The target is a YbaB/EbfC family DNA-binding protein from a Streptosporangiales bacterium.

Target sequence: MSALDDLQTKAQAARDALDTPEGVVSELDSETGDVAGRFVALGSETPAQVLQQAGSDALTRAREYLVQARGALDDYVAACEQAKGSGGD

Starting nanobody, numbered sequentially along the chain: QVQLVESGGGLVQAGGSLRLSCAASGFTFSTYFMHWYRQAPGKEREWVAAIGSSGSSTHYADSVKGRFTISRDNAKNTVYLQMNSLKPEDTAVYYCNVLVRLSSGKFGEYWGQGTQVTVSA

In silico complex, binder last:
């Protein structure tokens, strides 16, 4: 019983820690658009297009992976809850 | 199905305050990161703020830091944006947003219909 609580607590802590990189990815996506706009203003359209396209693709994947990781940890917590149900709480 | 419904927008004088709400349904709200975006006329949609699932992790665009506060109430499935010291450049339609993990391993990105905020000089 306490062992299952300990596992669940650690998994929830790991899940909550994902809040920081999810927030940073959002900040990066916003700043990427701003920086790309400055390249366009300077007449450097190729660097702007590369940054915007590659940044969008990579940051989209990063956001998706973080959502998957959070979901997987939620699945693990659900398994801990299921195991605790057999323990009579 | 996922639904997001924004409210609380309106017309306000520069320097004033508004509080936006986003009521969420159709997913396990308490487990997801929530975002606010805005779109001014003729401009691309821009990210404003985000809040982690527990409400303790908050993130802001530089243009709103110190003036806007994002919060959530997981018991009411609602995310809020408190907007203080409003400026005419904050005039926009404000949207809440979530990226939801689907059972197939795919993702659904969902937006509300938006709420208009107009800040007059």
């Amino acid at each position: 019983m306490s062992a299952l609580d300990d596992l669940q607590t650690k998994a929830q802590a790991a899940r909550d820690a994902l809040d920081t990189p999810e927030g940073v990815v959002s900040e990066l996506d916003s700043e990427t658009g701003d920086v790309a706009g400055r390249f366009v203003a300077l007449g450097s359209e190729t660097p702007a297009q590369v940054l915007q396209q590659a940044g969008s693709d990579a940051l989209t994947r990063a956001r998706e992976y973080l959502v998957q990781a959070r979901g997987a940890l939620d699945d693990y917590v659900a398994a801990c809850e299921q195991a605790k149900g057999s323990g009579g709480d | 199905q996922v639904q997001l419904v924004e409210s609380g927008g309106g017309l306000v004088q520069a320097g004033g305050s508004l509080r936006l709400s986003c009521a969420a349904s159709g997913f396990t709200f308490s487990t997801y990161f929530m975002h606010w975006y805005r779109q001014a006329p003729g401009k691309e949609r821009e990210w404003v703020a985000a809040i982690g699932s527990s409400g303790s992790s908050t993130h802001y665009a530089d243009s709103v830091k110190g003036r806007f506060t994002i919060s959530r109430d997981n018991a009411k499935n609602t995310v809020y944006l408190q907007m203080n010291s409003l400026k005419p450049e904050d005039t926009a339609v404000y949207y809440c947003n979530v990226l939801v993990r689907l059972s197939s391993g795919k993702f659904g990105e969902y937006w509300g219909q938006g709420t208009q905020v107009t800040v007059s000089a």

Nothing here was measured: every structure and every effect on binding is a computed prediction.

The first mutant of the nanobody, Phe33→Arg + Arg101→Phe, was predicted to bind far more weakly than the starting design, which remained the reference. Phe33 in CDR1 had rested against the target's Asp19, Glu22 and Gly23. Arg101 in CDR3 had formed a salt bridge with target Asp75 and a hydrogen bond to the backbone of Gly71, neither of which a phenyl ring can make. The mutant could not be placed reliably, so its own contacts are unknown.

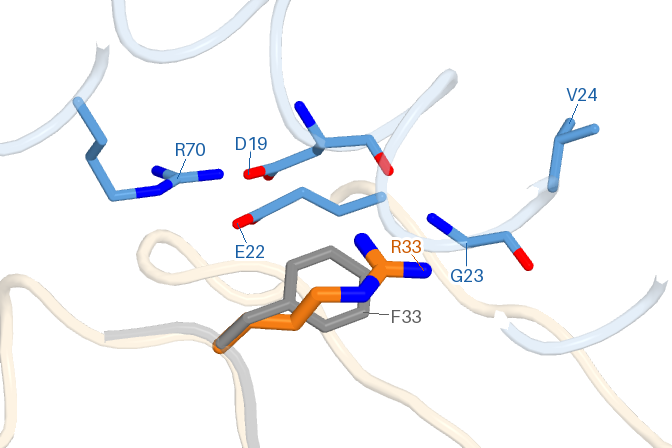
Phe33→Arg overlaid on the reference pose near target Asp19, Glu22 and Gly23, with the old side chain gray, the new one orange and target residues blue. Each close-up shows one of several predicted models, with close polar atoms joined by dashes; a bond that most other predictions lack is treated as absent in the text.

Ser53→Ala + Leu99→Val gave a predicted loss and an uncertain binding mode. Ser53 in CDR2 had hydrogen-bonded to the target's Arg15 and Arg70, while Leu99 in CDR3 lay against Arg63 and Val67. Alanine lacks the hydroxyl and valine has a shorter reach, so either could have been responsible.

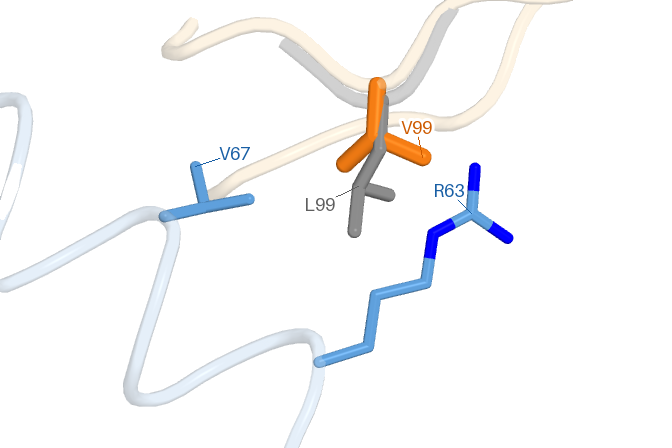
Leu99→Val overlaid on the reference pose beside target Arg63 and Val67.

With Thr31→Ser + Glu109→Tyr, the modelled interaction got stronger. Thr31 in CDR1 had only grazed the target, whereas the serine made a backbone hydrogen bond to target Arg15. In CDR3, position 109 gave up a salt bridge with target Arg63, and the tyrosine both leaned on Glu64 and hydrogen-bonded to it. Removing a negative charge near Glu64 may also have helped. This mutant became the reference.

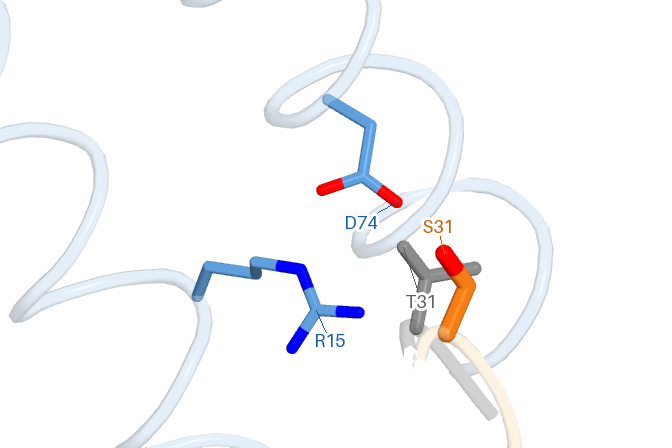
Thr31→Ser beside target Arg15 and Asp74.

Tyr32→Lys + Phe33→Ile was predicted to destabilize the complex greatly, and no dependable pose emerged. Tyr32 had only brushed target Val67, but Phe33 had covered Asp19, Glu22 and Gly23. Two neighboring CDR1 rings went at once, so the loss cannot be assigned to either.

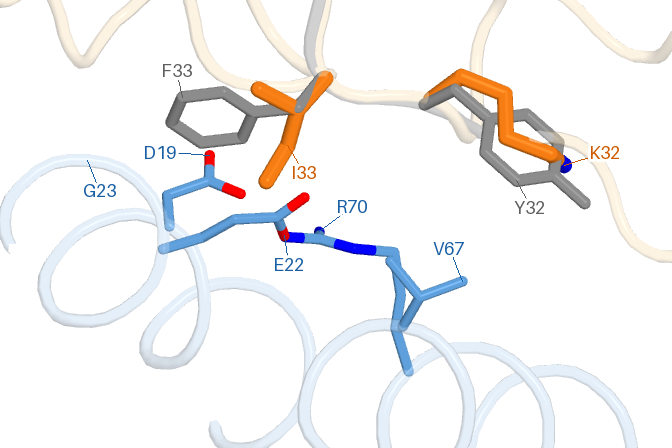
Phe33→Ile and Tyr32→Lys overlaid on the reference pose near target Asp19, Glu22, Val67 and Arg70.

Ser30→Gly + His35→Tyr + Ser53→Asn was strongly disfavored by the calculation. Ser30 had been marginal, but His35 had lain against target Arg63 and hydrogen-bonded to it, and Ser53 had bonded to Arg15 and Asp19. Larger side chains may not have fitted these polar contacts, though the mutant's placement was too uncertain to tell.

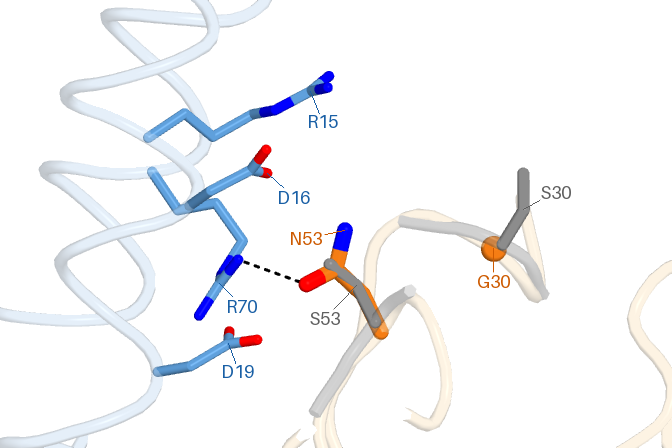
Ser53→Asn and Ser30→Gly near target Arg15, Asp16, Asp19 and Arg70.

Phe33→Asp + Phe107→Gly brought a large predicted loss, again without a trustworthy pose. Aspartate put a negative charge at a position facing the target's Asp19 and Glu22. Glycine removed the CDR3 ring that had covered Glu64, Val67 and Gln68. Repulsion and lost packing are both plausible causes.

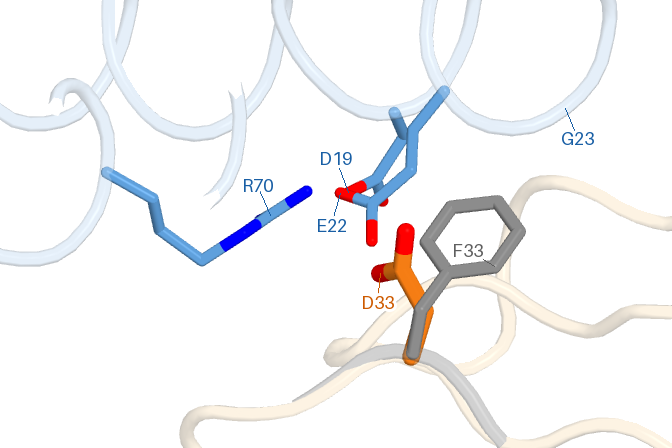
Phe33→Asp overlaid on the reference pose near target Asp19, Glu22 and Arg70.

Ser53→Ala + Arg101→Pro + Tyr109→Glu was predicted to bind much more weakly. These mutations removed the groups that had bonded to the target's Arg15, to Gln68 and Asp75, and to Glu64, respectively. Proline also restricts the backbone and may have reshaped CDR3, but the model found no clear way to dock the mutant.

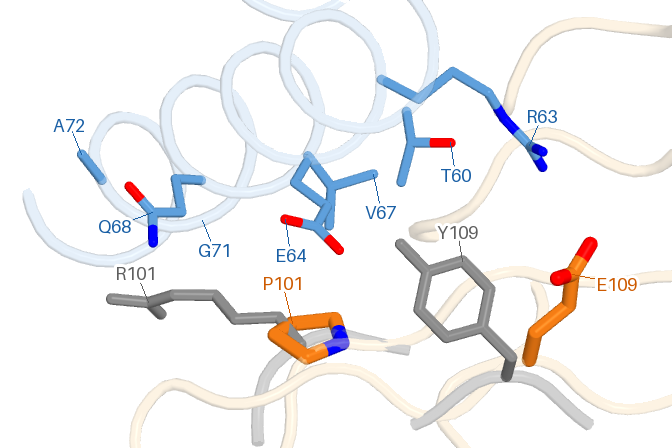
Arg101→Pro and Tyr109→Glu along the target helix bearing Arg63, Glu64, Gln68 and Gly71.

For Ser31→Asn + Gly52→Ser + Phe107→Trp, the modelled interaction got far weaker and the pose became unreliable. Ser31 had bonded through its backbone to target Arg15, Gly52 had sat just within reach of Asp19, and Phe107 had lain over Glu64, Val67 and Gln68. All three replacements were larger, so crowding is one possible reason.

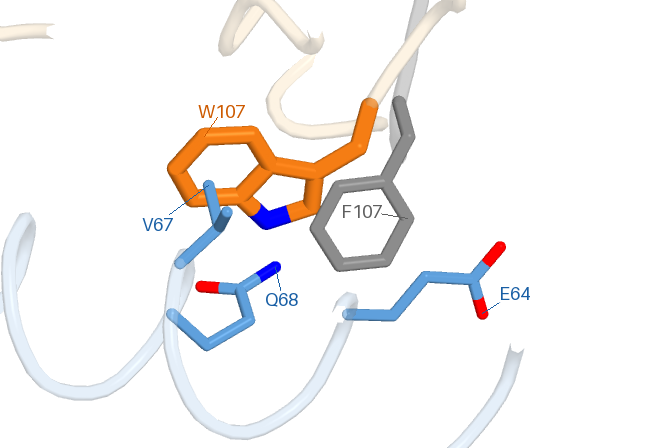
Phe107→Trp overlaid on the reference pose beside target Glu64, Val67 and Gln68.

Phe33→Val + Val100→Leu + Phe107→Met produced a large predicted gain. Val33 kept contact with the target's Asp19 and Glu22 but no longer reached Gly23. Met107 stayed on Val67 and Gln68, and Leu100 lightly touched Val67, where the valine had made no lasting contact.

Other residues shifted too. The nanobody's His35 gained a hydrogen bond to target Glu22, and Tyr32 settled against Arg70. On the other side of the ledger, His59 let go of target Glu27, Arg101 lost a hydrogen bond to Gln68, and Asp62 approached the like-charged Glu27. Trading two rigid rings for slimmer side chains may have let the nanobody seat better. All three mutations were carried into the new reference.

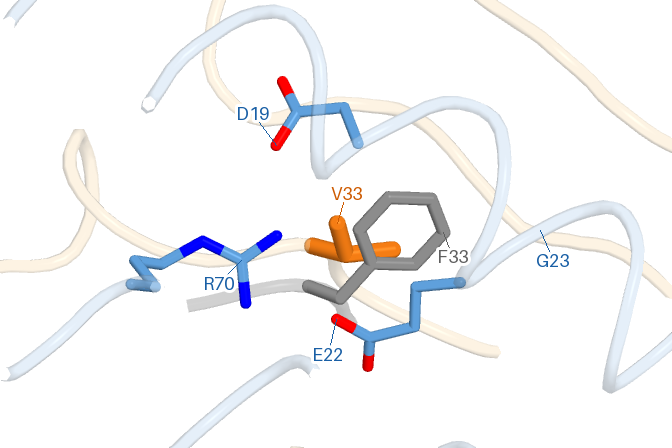
Phe33→Val beside target Asp19, Glu22, Gly23 and Arg70.

Leu99→Phe + Met107→Phe was predicted to destabilize the complex severely, leaving its geometry unresolved. Leu99 had nestled against the target's Arg63, Glu64 and Val67, with Met107 alongside on Val67 and Gln68. Two rings may have been too bulky for this shared stretch of helix.

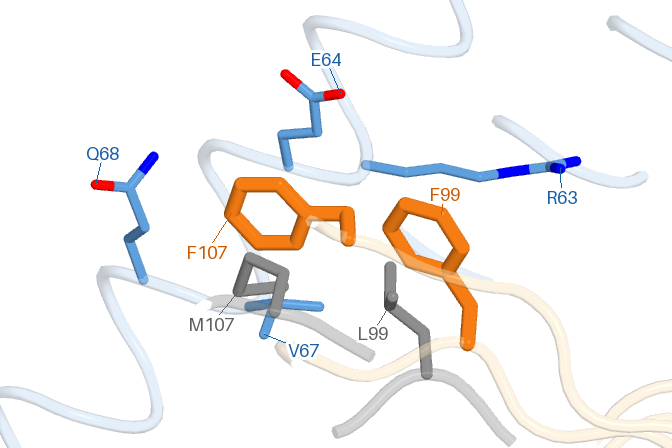
Leu99→Phe and Met107→Phe beside target Arg63, Glu64, Val67 and Gln68.

The calculation heavily disfavored Gly52→Leu + His59→Tyr + Leu99→Asn and could not settle on a pose. In CDR2, leucine added bulk close to target Asp19, and tyrosine enlarged a residue already touching Gly23 and Val24. Asparagine put a polar amide where Leu99 had offered Val67 a nonpolar surface.

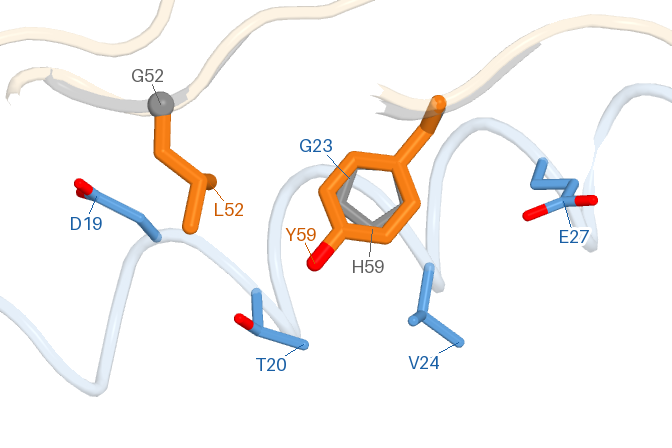
His59→Tyr and Gly52→Leu overlaid on the reference pose near target Asp19, Gly23, Val24 and Glu27.

Tyr32→Phe + Ser53→Met + Leu99→Tyr was also predicted to bind far more weakly. Position 32 kept the ring that had met target Arg70, but methionine could not reproduce Ser53's side-chain hydrogen bond to Asp19, and position 99 again received an aromatic. With no credible pose, these effects could not be separated.

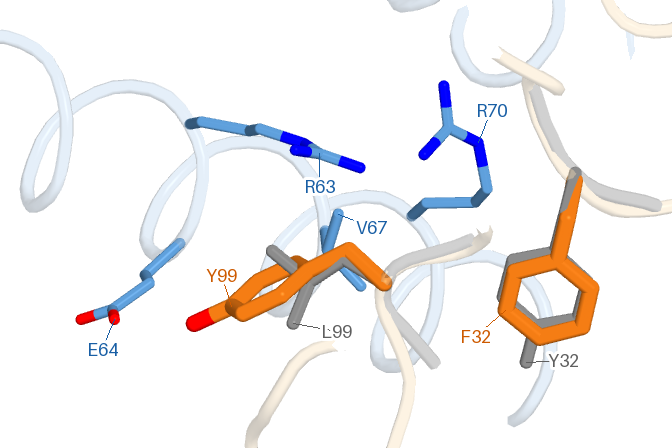
Leu99→Tyr and Tyr32→Phe overlaid on the reference pose near target Arg63, Glu64, Val67 and Arg70.

His59→Thr + Leu99→Ser + Met107→Gln led to a steep predicted loss and no well-defined complex. Threonine shortened the residue that had touched target Gly23 and Val24. The other two mutations made both of Val67's main nonpolar partners polar, which probably weakened the packing there.

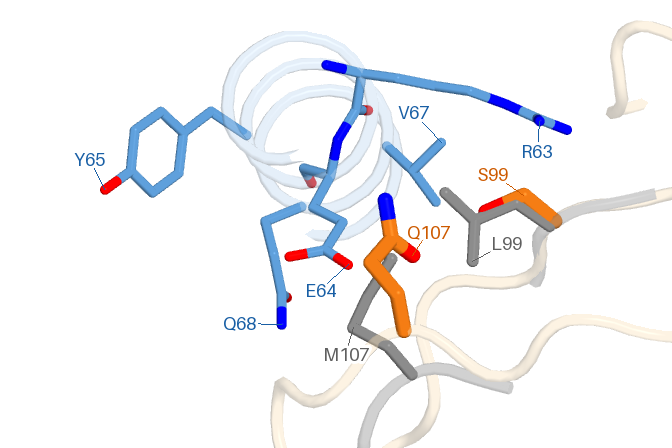
Met107→Gln and Leu99→Ser overlaid on the reference pose near target Arg63, Glu64, Val67 and Gln68.

The modelled interaction got much weaker with Tyr32→Phe + Ser57→Lys + Tyr109→Phe. Lys57 in CDR2 gained a hydrogen bond to target Thr20, but Phe32 lost steady contact with Arg70. Phe109, lacking the hydroxyl that had bonded to Glu64, lay against Thr60 instead. That hydroxyl may matter, though it was not tested alone.

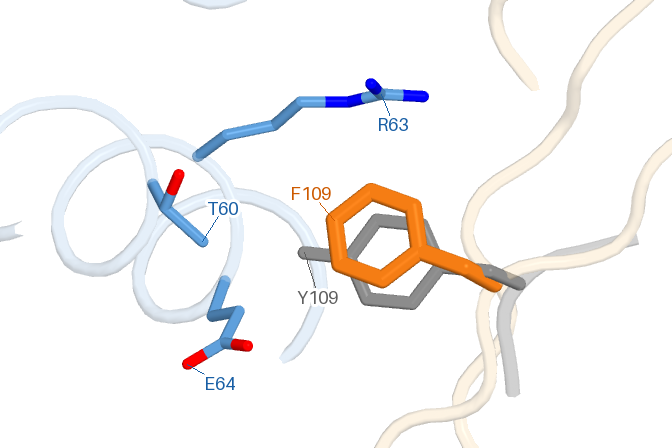
Tyr109→Phe beside target Thr60, Arg63 and Glu64.

Val33→Tyr + Ser54→Glu was strongly disfavored by the calculation. Tyr33 actually added contacts, hydrogen-bonding to the target backbone at Asp19 and Gly23. However, the nanobody's His35 lost its bond to Glu22 and Lys65 its salt bridge with Glu27, while His59 and Arg101 regained their earlier bonds. A ring at 33 may have restored the older seating. Glu54 also placed a negative charge near target Asp16.

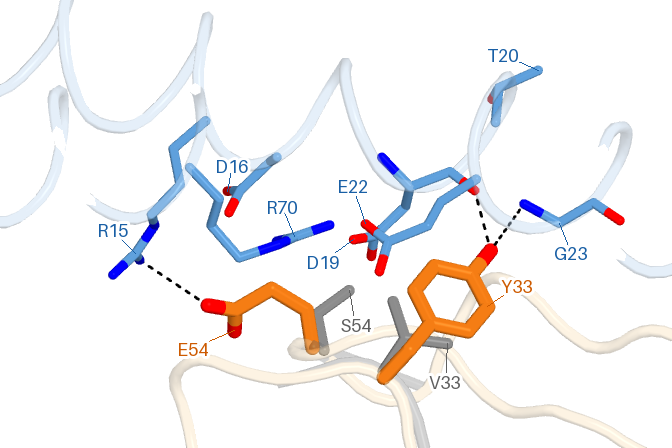
Val33→Tyr and Ser54→Glu near target Asp16, Asp19, Glu22 and Gly23.

Tyr32→Asn + Ser104→Pro was predicted to bind more tightly, and it became the reference. The contacts do little to explain this. Asn32 gave up the tyrosine's contact with target Arg70, and Pro104 only skimmed Gln68 and Asp75, where the serine had made no steady contact. Proline may have stiffened CDR3 in a useful shape.

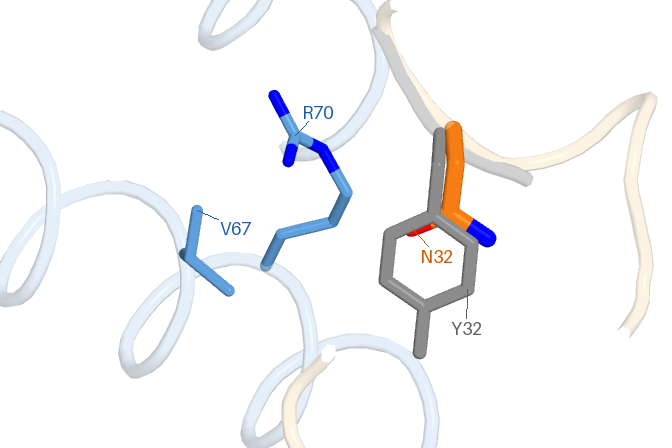
Tyr32→Asn near target Val67 and Arg70.

Val98→Trp + Arg101→Asn caused a large predicted loss. Val98 had grazed target Arg63, and the tryptophan found no lasting partner. Asn101 touched Val67 but lost the arginine's contacts with Gln68 and Gly71 and its salt bridge with Asp75. The nanobody's His35 also came away from Arg63. New contacts made by His59 and Met107 apparently did not compensate.

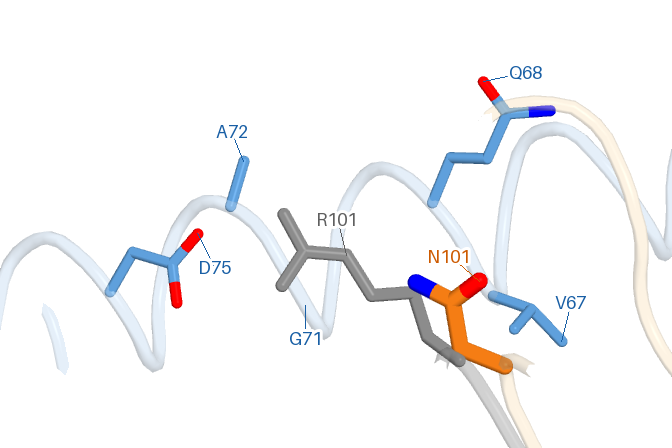
Arg101→Asn near target Val67, Gln68, Gly71 and Asp75.

Ser31→Phe + Ser53→Glu was predicted to destabilize the complex. Phe31 kept the backbone bond to target Arg15. Glu53 formed salt bridges with Arg15 and Arg70, but it also sat near Asp16 and Asp19 and lost the serine's side-chain bond to Asp19. In this patch of mixed charge, repulsion may have outweighed attraction.

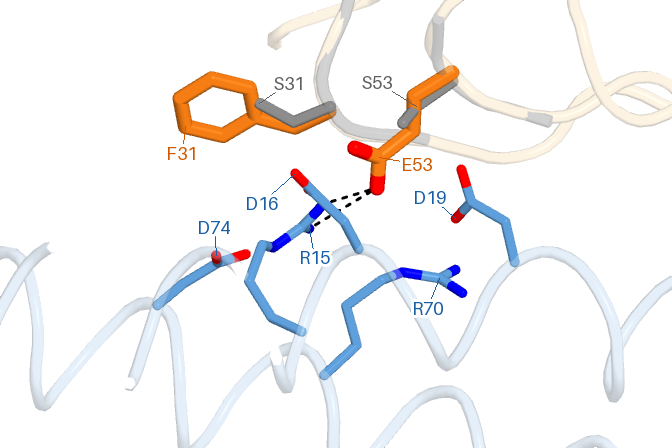
Ser53→Glu and Ser31→Phe among target Arg15, Asp16, Asp19, Arg70 and Asp74.

With Val33→Ser + Met107→Phe, the modelled interaction got weaker. Ser33 replaced valine's packing with hydrogen bonds to the target's Asp19, Glu22 and Arg70. Phe107 touched Glu64 and Gln68 but missed Val67, which the methionine had reached. New hydrogen bonds must repay the cost of displacing water, and these may not have offset the lost nonpolar contact.

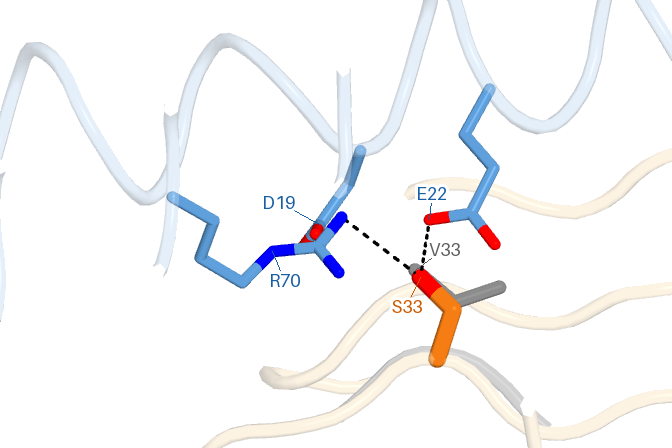
Val33→Ser beside target Asp19, Glu22 and Arg70.

The best design overall carried Thr31→Ser + Tyr32→Asn + Phe33→Val + Val100→Leu + Ser104→Pro + Phe107→Met + Glu109→Tyr. It was predicted to bind far more tightly than the start, with a confidently modelled interface.

Final sequence: QVQLVESGGGLVQAGGSLRLSCAASGFTFSSNVMHWYRQAPGKEREWVAAIGSSGSSTHYADSVKGRFTISRDNAKNTVYLQMNSLKPEDTAVYYCNVLLRLSPGKMGYYWGQGTQVTVSA

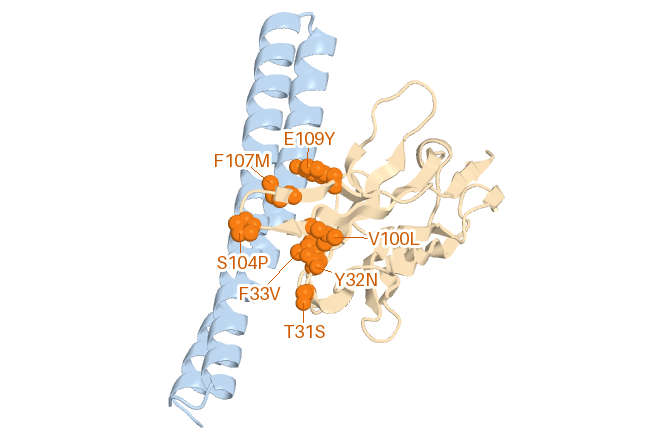
The final complex, with the target pale blue, the nanobody pale orange and side chains that differ from the start as orange spheres.

Because mutations always came in groups, the preferences at single positions are inferences. Along the target helix from Arg63 to Asp75, the predictions favor medium-sized nonpolar side chains around Val67, supplied by the nanobody's Leu99 and Met107. Polar anchors flank them: His35 and Asn97 bond to target Arg63, Tyr109 to Glu64, and Arg101 to Asp75. Every mutant that replaced Leu99 or Arg101 was disfavored.

Along the helix from Arg15 to Glu27, the predictions favor compact residues, with the nanobody's Val33 against target Asp19 and Glu22, Ser53 bonding to Asp19, and Ser31 at Arg15. Trp47, His59 and Lys65 extend the interface along this helix. The calculations argue against returning rings to positions 33 and 107, making 99 or 107 polar, and adding acidic side chains near target Asp16, Asp19 and Glu22, even where they offer new salt bridges.